# Reading a nanobody interface on an EVE domain-containing protein

The surface this nanobody covered combined a stretch of β-strands with neighbouring loops, presenting a mix of aromatic, aliphatic and charged side chains. It belonged to an EVE domain-containing protein from Actinoplanes.

Target sequence: MAHWLFQHNPARGHCGDGDWTIRRYRDRIAAGDEVALWHSGPAGGVVAMGAIVSDPHEIPGGTAVGLRFDRWHGISRAELRFDTRFRDALILRMPAGGNPFPLEPGHWRALAERL

Starting nanobody: QVQLVESGGGLVQAGGSLRLSCAASGRTSSVPLIGWFRQAQGKEREFVATISRSFGITYYTNSVKGRFTISRDDATNTVYLQMNSLKPEDTAIYYCAATRNFFGENVEEAKLYDYWGQGTQVTVSS

The predicted pose of the binder on its target:
């Protein structure tokens, strides 16, 4: 079971359940994996957790996976920058990358224990 | 499954105040937004205010900004709408609503909300 993070700019319309395009890791991401939703911008951080509910598939916008978020809970970027289990996560070091961002087990535990 | 129950409506004179409550139960963690719509007789339901679960970010329609305040109490799973400086045009049935999705600039669209309360009447007399 792998863990993933998807980034979204909340000023730019809808985000939530449904198909999300992916730019990388098509051979690794799969249904049953777990996911966190990251909002960029001034009130940034993790805003939800949930699951990948489909394998990669083609839609008009490219390759996508289905996401379903069932735990809306805020964990601020400021808090996570100082958490020794999360501060080296790719979203904090290289936020310009495209979706998805892989999470190591320690990154995921830091999020999950804050539920 | 999220259930929403409104309370706090009533009759008030123009310039007065009311506080509406929306008690939420069920899988409340699964909804990012809980808020308020209202419907005056003969009109479409219109957005009033909503608040996000994650960081308490608030959204208001322009006609209520500065007069209405939405807030949330996580210990009781209750969302409040404090309505001050009430006007006759605020007269409506007020509905609590929640959605499973976050809609940035589209938070105002009633059809995108999945769960609705029964409504509470607010009447503002001249």
């Amino acid at each position: 079971m792998a863990h993933w993070l998807f980034q979204h700019n909340p000023a730019r319309g809808h985000c939530g359940d449904g198909d999300w395009t992916i730019r990388r890791y098509r051979d690794r991401i799969a249904a049953g994996d777990e996911v966190a939703l990251w909002h960029s911008g001034p009130a940034g951080g993790v805003v939800a957790m949930g699951a990948i509910v489909s394998d990669p598939h083609e839609i008009p916008g490219g390759t996508a996976v289905g996401l379903r978020f069932d735990r809306w809970h805020g964990i601020s970027r400021a808090e996570l920058r100082f958490d020794t289990r999360f501060r080296d996560a790719l979203i904090l070091r290289m936020p310009a990358g495209g979706n998805p961002f892989p999470l190591e087990p320690g990154h995921w535990r830091a999020l999950a224990e804050r539920l | 499954q999220v259930q929403l129950v409104e309370s706090g409506g009533g009759l008030v004179q123009a310039g007065g105040s009311l506080r509406l409550s929306c008690a939420a139960s069920g899988r409340t963690s699964s909804v990012p937004l809980i808020g308020w719509f209202r419907q005056a007789q003969g009109k479409e339901r219109e957005f009033v205010a909503t608040i996000s679960r994650s960081f308490g970010i608030t959204y208001y329609t322009n006609s209520v900004k500065g007069r209405f305040t939405i807030s949330r109490d996580d210990a009781t799973n209750t969302v409040y709408l404090q309505m001050n400086s009430l006007k006759p045009e605020d007269t409506a049935i007020y509905y609590c609503a929640a959605t499973r999705n976050f809609f940035g600039e589209n938070v105002e669209e009633a059809k995108l909300y999945d769960y609705w309360g029964q409504g509470t009447q607010v009447t503002v007399s001249s």

All structures and outcomes here were computed predictions, not laboratory measurements. Residues are numbered sequentially along each chain, rather than by an antibody scheme. Each design was built from and compared with the running best, initially the starting nanobody.

## Design 1: p.Arg100Asn

This CDR3 swap was predicted to be very harmful. The binder's Arg100 had formed a salt bridge with target Asp17, and the variant could not be placed reliably. Asparagine is shorter and neutral, so losing the charge pair was the likely cause.

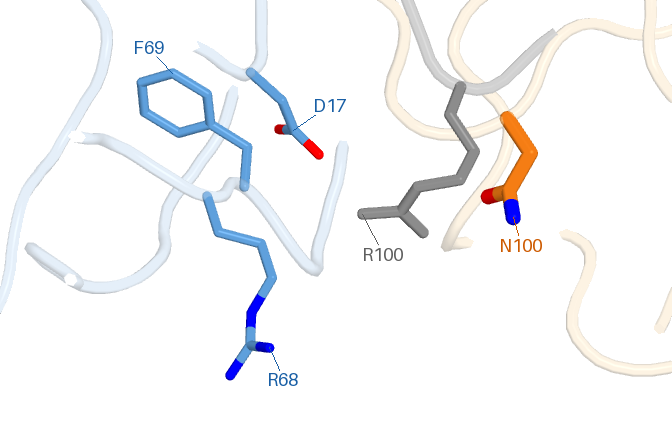
The p.Arg100Asn swap, with the old side chain gray, the new one orange, and target Asp17, Arg68 and Phe69 blue. Throughout, dashed lines are the polar contacts of just the one model drawn; the text counts only contacts that most of the models share.

## Design 2: p.Phe55Leu + p.Phe102Leu

The double leucine variant was expected to be a much weaker binder. In CDR2, Phe55 had rested against target Val47, Gly74, Ile75 and Ser76; in CDR3, Phe102 had met target His39 and Trp72. No dependable binding mode remained. Leucine keeps hydrophobicity but lacks a flat ring, which may have mattered at either site.

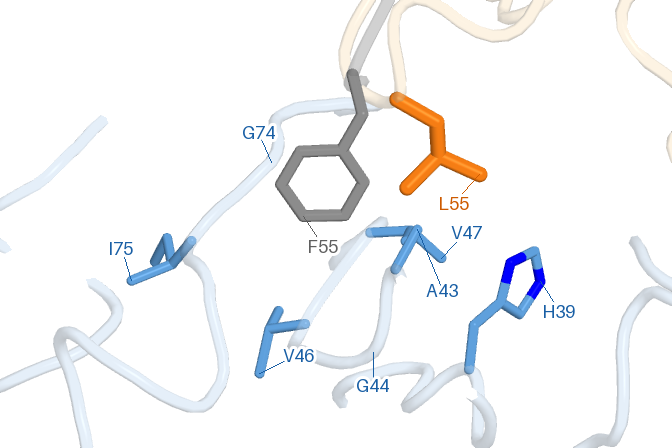
The p.Phe55Leu swap, overlaid on the earlier pose near target Val47, Gly74 and Ile75.

## Design 3: p.Arg27Ser + p.Arg100Tyr

By the score, this pair was far inferior. Arg27 in CDR1 had only grazed target Asp70, so the missing salt bridge from Arg100 was the likelier culprit, although the new complex was too uncertain to inspect.

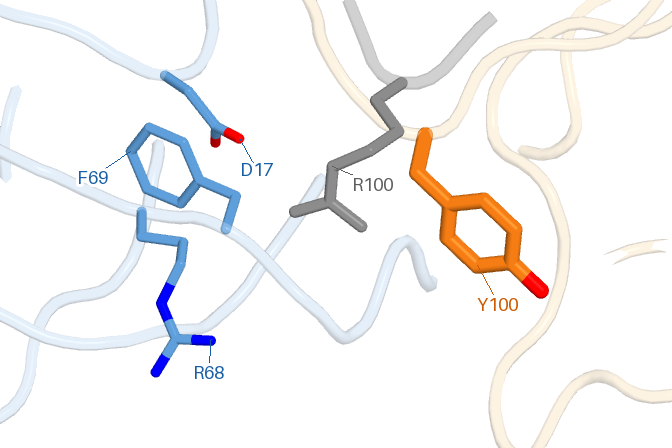
The p.Arg100Tyr swap, overlaid on the earlier pose beside target Asp17, Arg68 and Phe69.

## Design 4: p.Phe102Ser

The predicted effect was strongly negative. Besides its ring contacts, the binder's Phe102 had shared a backbone hydrogen bond with target Cys15. Serine could in principle keep that bond, so the failure to find a convincing pose pointed to the lost ring.

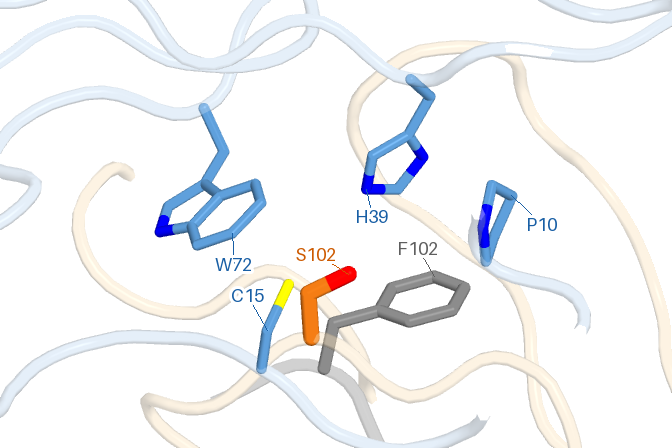
The p.Phe102Ser swap among target Pro10, Cys15, His39 and Trp72.

## Design 5: p.Ser30Gly

Glycine at this CDR1 position was predicted to be harmful. Ser30 had lightly brushed target Phe69, Asp70 and Trp72, contacts too slight to explain why the variant's placement became uncertain. Extra loop flexibility was one possibility.

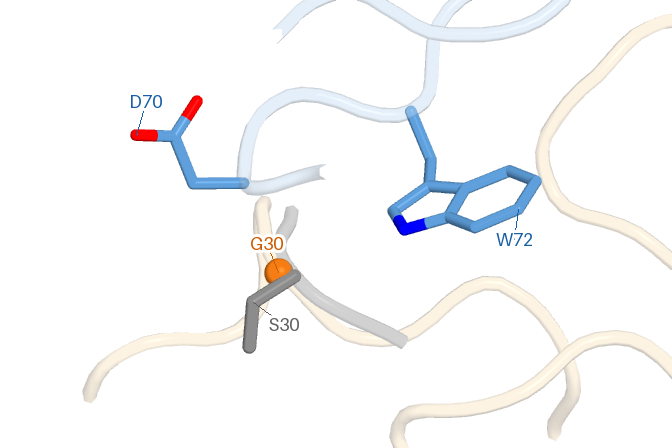
The p.Ser30Gly swap near target Asp70 and Trp72.

## Design 6: p.Ser54Gly + p.Arg100Phe

A much weaker binder was expected from these swaps. Ser54 in CDR2 had touched target Val47 and hydrogen-bonded to its backbone. That side chain and the charge of Arg100 disappeared together, and no trustworthy structure emerged to help apportion the loss.

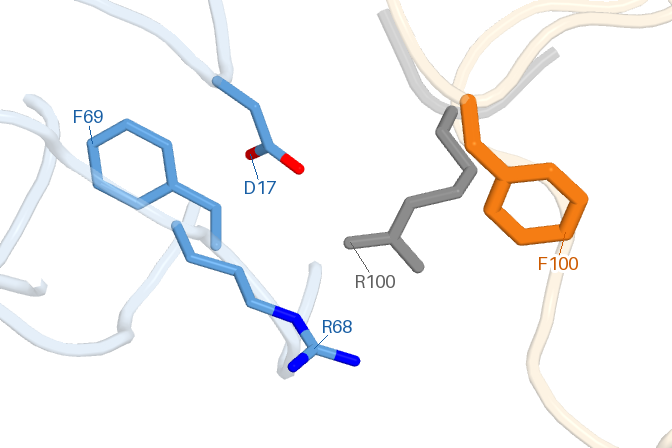
The p.Arg100Phe swap with target Asp17, Arg68 and Phe69.

## Design 7: p.Ser30Arg + p.Phe102Val

This design was far inferior by the score, and its contacts could not be read reliably. Bulky arginine replaced a peripheral CDR1 serine, while valine in CDR3 was probably too short to span target His39 and Trp72. Either could have contributed.

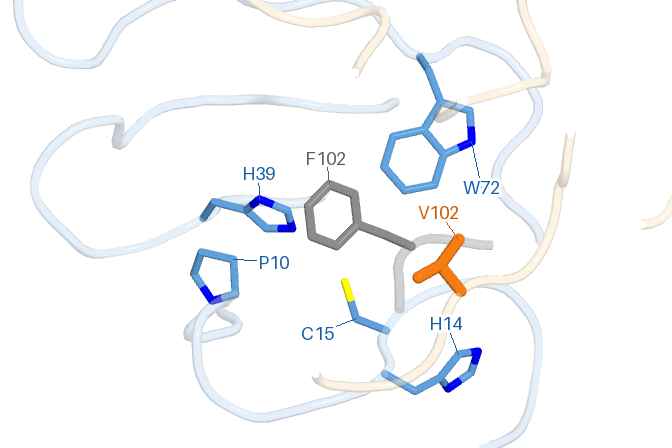
The p.Phe102Val swap, superimposed on the earlier pose by target Cys15, His39 and Trp72.

## Design 8: p.Phe102Asn + p.Phe103Lys

Changing these CDR3 neighbours had a large negative predicted effect. The binder's Phe103 had leaned on target His14, extending the packing of Phe102. With both rings replaced by polar groups, the model found no settled arrangement, plausibly because too much nonpolar contact was lost.

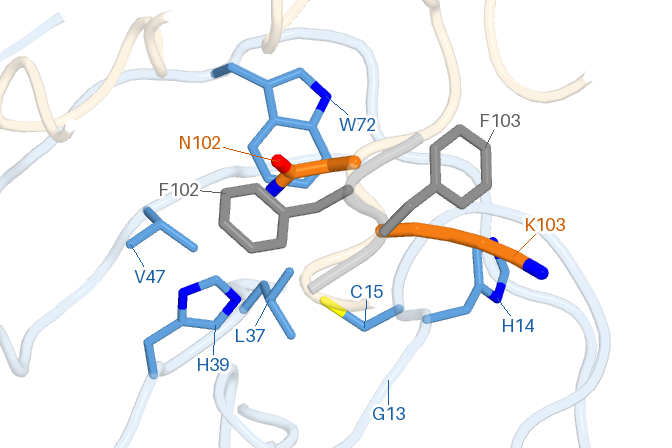
The p.Phe102Asn + p.Phe103Lys swaps, overlaid on the earlier pose near target His14, His39 and Trp72.

## Design 9: p.Gly104Asp

This CDR3 swap was predicted to be harmless but no improvement, and it was not kept. Gly104 had skimmed target Pro10 and Gly13, whereas aspartate found no consistent partner. The binder's Phe102 also lost contact with target His39, without an evident net cost.

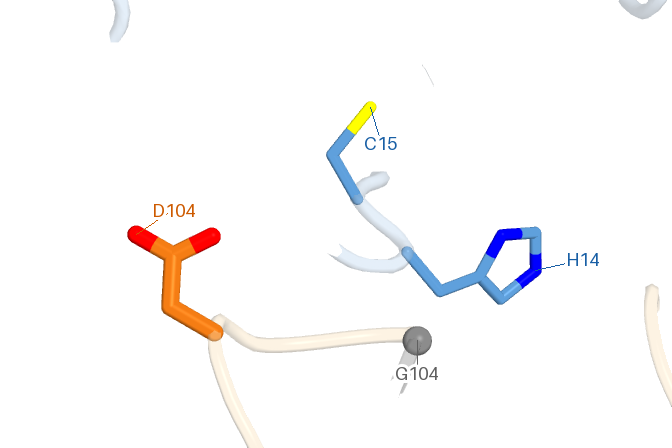
The p.Gly104Asp swap near target His14 and Cys15, with the old binder laid onto the new pose.

## Design 10: p.Ser29Thr

The threonine variant was expected to be a stronger binder and became the running best. Ser29 in CDR1 had made a backbone-to-backbone hydrogen bond with target Trp72. Thr29 kept it, hydrogen-bonded to the backbone of target Asp70, and packed against target Arg71. Threonine retains a hydroxyl, adds a methyl and favors extended backbones, all plausible advantages beside a strand.

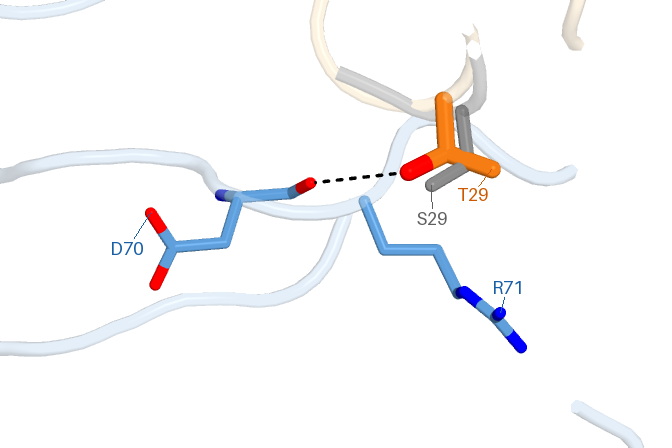
The p.Ser29Thr swap alongside target Asp70 and Arg71.

## Design 11: p.Phe103Ser

Serine here was predicted to be very harmful. It removed the CDR3 ring that had lain against target His14, and no credible pose remained. The lost packing or a change in loop shape could have been responsible.

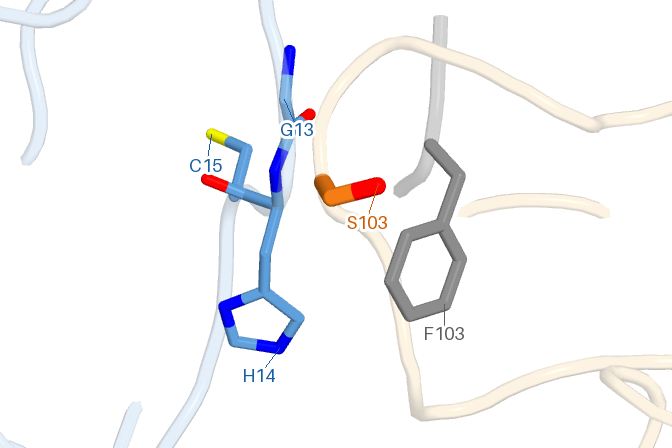
The p.Phe103Ser swap, overlaid on the earlier pose beside target Gly13, His14 and Cys15.

## Design 12: p.Ser30Tyr + p.Phe103Leu

Together these swaps had a strongly negative predicted effect. Tyrosine may have crowded CDR1 where serine had just reached target Asp70 and Trp72, or leucine may have fitted poorly against target His14. The unresolved complex left both explanations open.

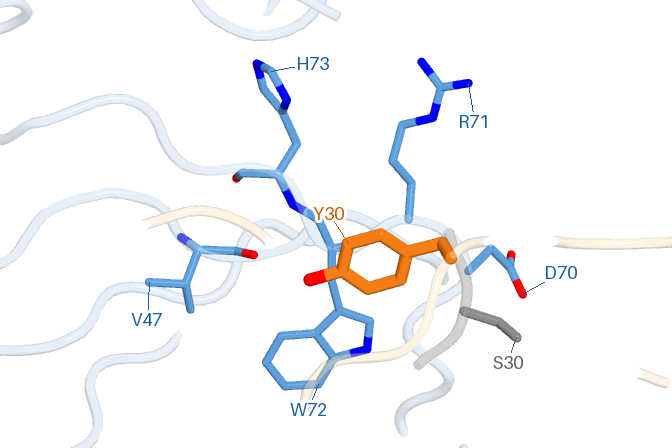
The p.Ser30Tyr swap, superimposed on the earlier pose near target Asp70, Arg71 and Trp72.

## Design 13: p.Ser52Thr + p.Phe103Pro

This pair was superior by the score, and both swaps were carried forward. Position 52 in CDR2 had no stable target contact before or after. Pro103 only grazed target Gly13 and His14, yet its CDR3 neighbours gained packing: Asn101 against target Gly16, Phe102 against target Pro10, and Glu105 against target Ala11.

Unlike serine, leucine or lysine, proline tightly restricts the backbone, and it may have shaped the loop well enough to offset the lost aromatic contact. Neither swap was tested alone, however.

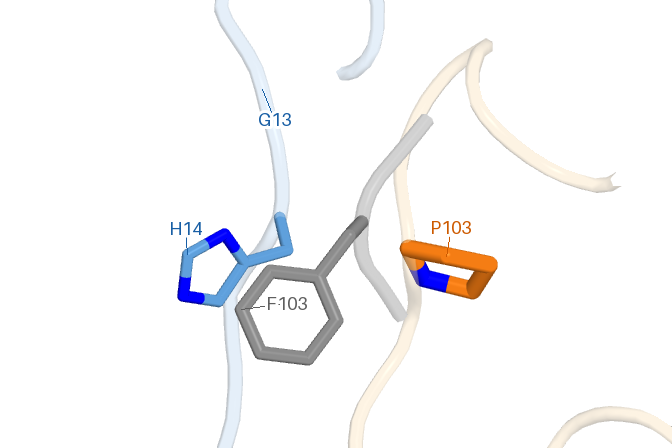
The p.Phe103Pro swap next to target Gly13 and His14.

## Design 14: p.Phe102Trp + p.Glu105Ile

These CDR3 swaps were expected to give a weaker binder. Trp102 met target Pro10, Cys15, His39 and Trp72 as phenylalanine had, and Ile105 still touched target Ala11. The unchanged partners did not explain the decline.

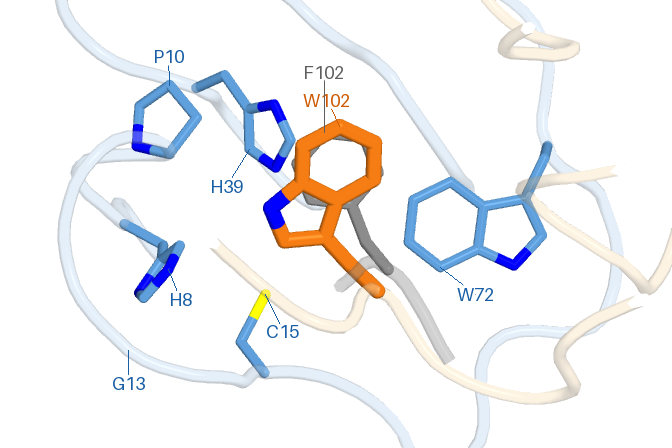
The p.Phe102Trp swap among target Pro10, Cys15, His39 and Trp72.

## Design 15: p.Thr29Ala + p.Phe102Gly

The predicted effect of trimming both side chains was negative. Ala29 retained the CDR1 contacts with target Arg71 and Trp72, but Gly102 kept only its backbone bond to target Cys15, and binder Asn101 let go of target Gly16 and Asp17. New packing of binder Pro103 on target His39 and binder Leu112 on target His14 apparently did not compensate. A pose survived without the ring this time, perhaps helped by the swaps already adopted.

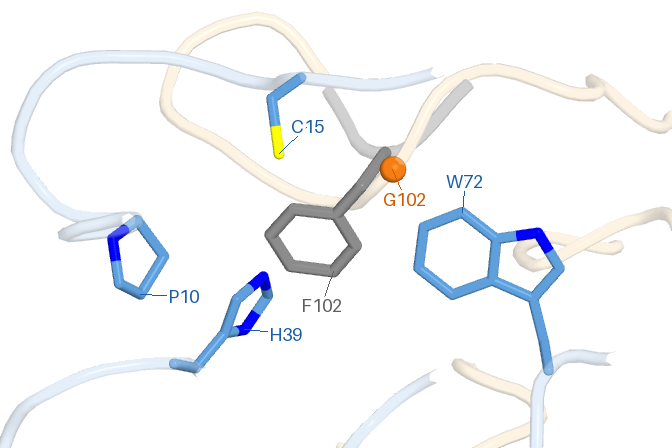
The p.Phe102Gly swap with target Pro10, Cys15, His39 and Trp72.

## Design 16: p.Ser54Ala + p.Leu112Glu

This combination was predicted to be helpful and became the running best. In CDR2, Ala54 gave up serine's hydrogen bond to target Val47, but still packed there and kept a backbone bond with target Gly74. In CDR3, Leu112 had lacked a steady partner, whereas Glu112 both touched and hydrogen-bonded to target His14. A carboxylate is a good acceptor for histidine, making this a plausible source of the gain, though the swaps were not separated.

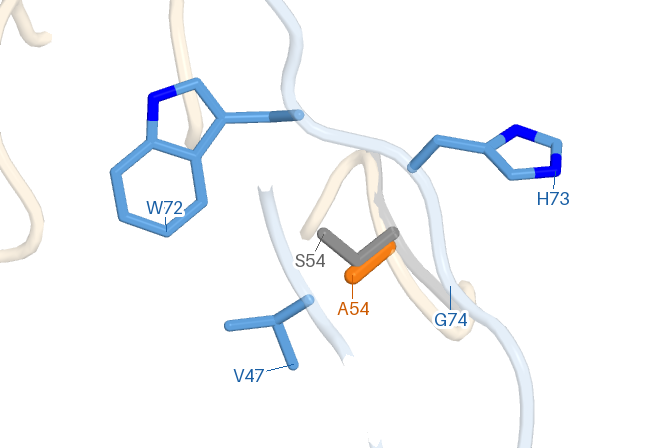
The p.Ser54Ala swap near target Val47, Trp72, His73 and Gly74.

## Design 17: p.Asn101Arg + p.Glu105Ile

With these CDR3 swaps, the nanobody was expected to be a much weaker binder. Asn101 had rested on target Gly16 and hydrogen-bonded to the backbone of target Asp17, while Glu105 had touched target Ala11. Neither replacement held a lasting contact. The binder's Arg100 also ended up near the like-charged target Arg68, suggesting an unfavorable shift of the loop.

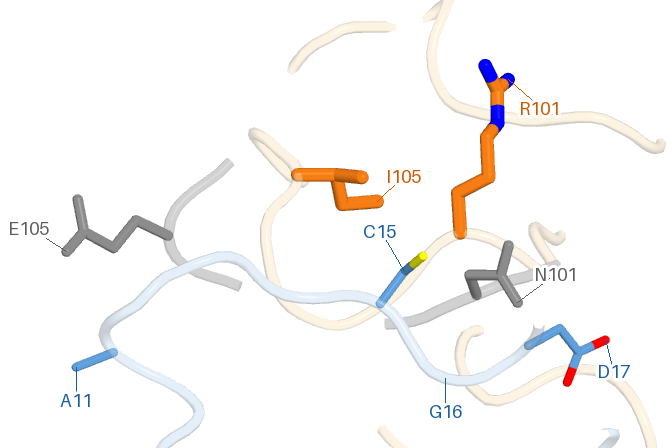
The p.Asn101Arg + p.Glu105Ile swaps with target Ala11, Cys15, Gly16 and Asp17.

## The resulting nanobody

Design 16 was the overall best, carrying p.Ser29Thr + p.Ser52Thr + p.Ser54Ala + p.Phe103Pro + p.Leu112Glu. It was far superior to the start by the score, and its interface was predicted with moderate confidence.

Final sequence: QVQLVESGGGLVQAGGSLRLSCAASGRTTSVPLIGWFRQAQGKEREFVATITRAFGITYYTNSVKGRFTISRDDATNTVYLQMNSLKPEDTAIYYCAATRNFPGENVEEAKEYDYWGQGTQVTVSS

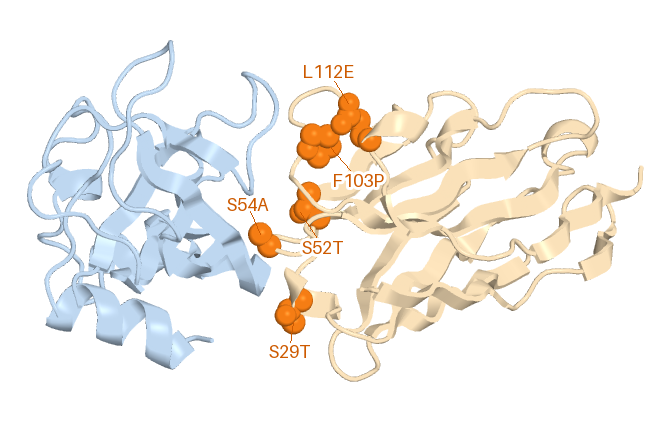
The final complex, with the target pale blue, the binder pale orange, and side chains that differ from the start as orange spheres.

## What this target wants from a binder

Along the target's strands, the predictions favored backbone pairing supported by packing: binder Thr29 beside target Arg71 and Trp72, small Ala54 by target Val47 and Gly74, and aromatic Phe55 across target Val47 and Ile75. Binder Pro32 and Arg53 also covered target Trp72 but were never varied.

Toward the target's loops, they favored positively charged Arg100 for target Asp17, compact polar Asn101 for the adjoining backbone, and a phenyl ring at binder position 102 against target Pro10, Cys15, His39 and Trp72. Rigid Pro103 and acidic Glu112, both near target His14, each arrived in a favorable pair, while binder Glu105 covered target Ala11.

The clearest things to avoid, judged by single swaps in the binder, were neutral asparagine at 100, serine at 102 or 103, and glycine at 30. Every design that replaced Ser30, Arg100 or Phe102 was predicted to be worse; the warnings against changing Phe55, Asn101 or Glu105 rested only on paired swaps.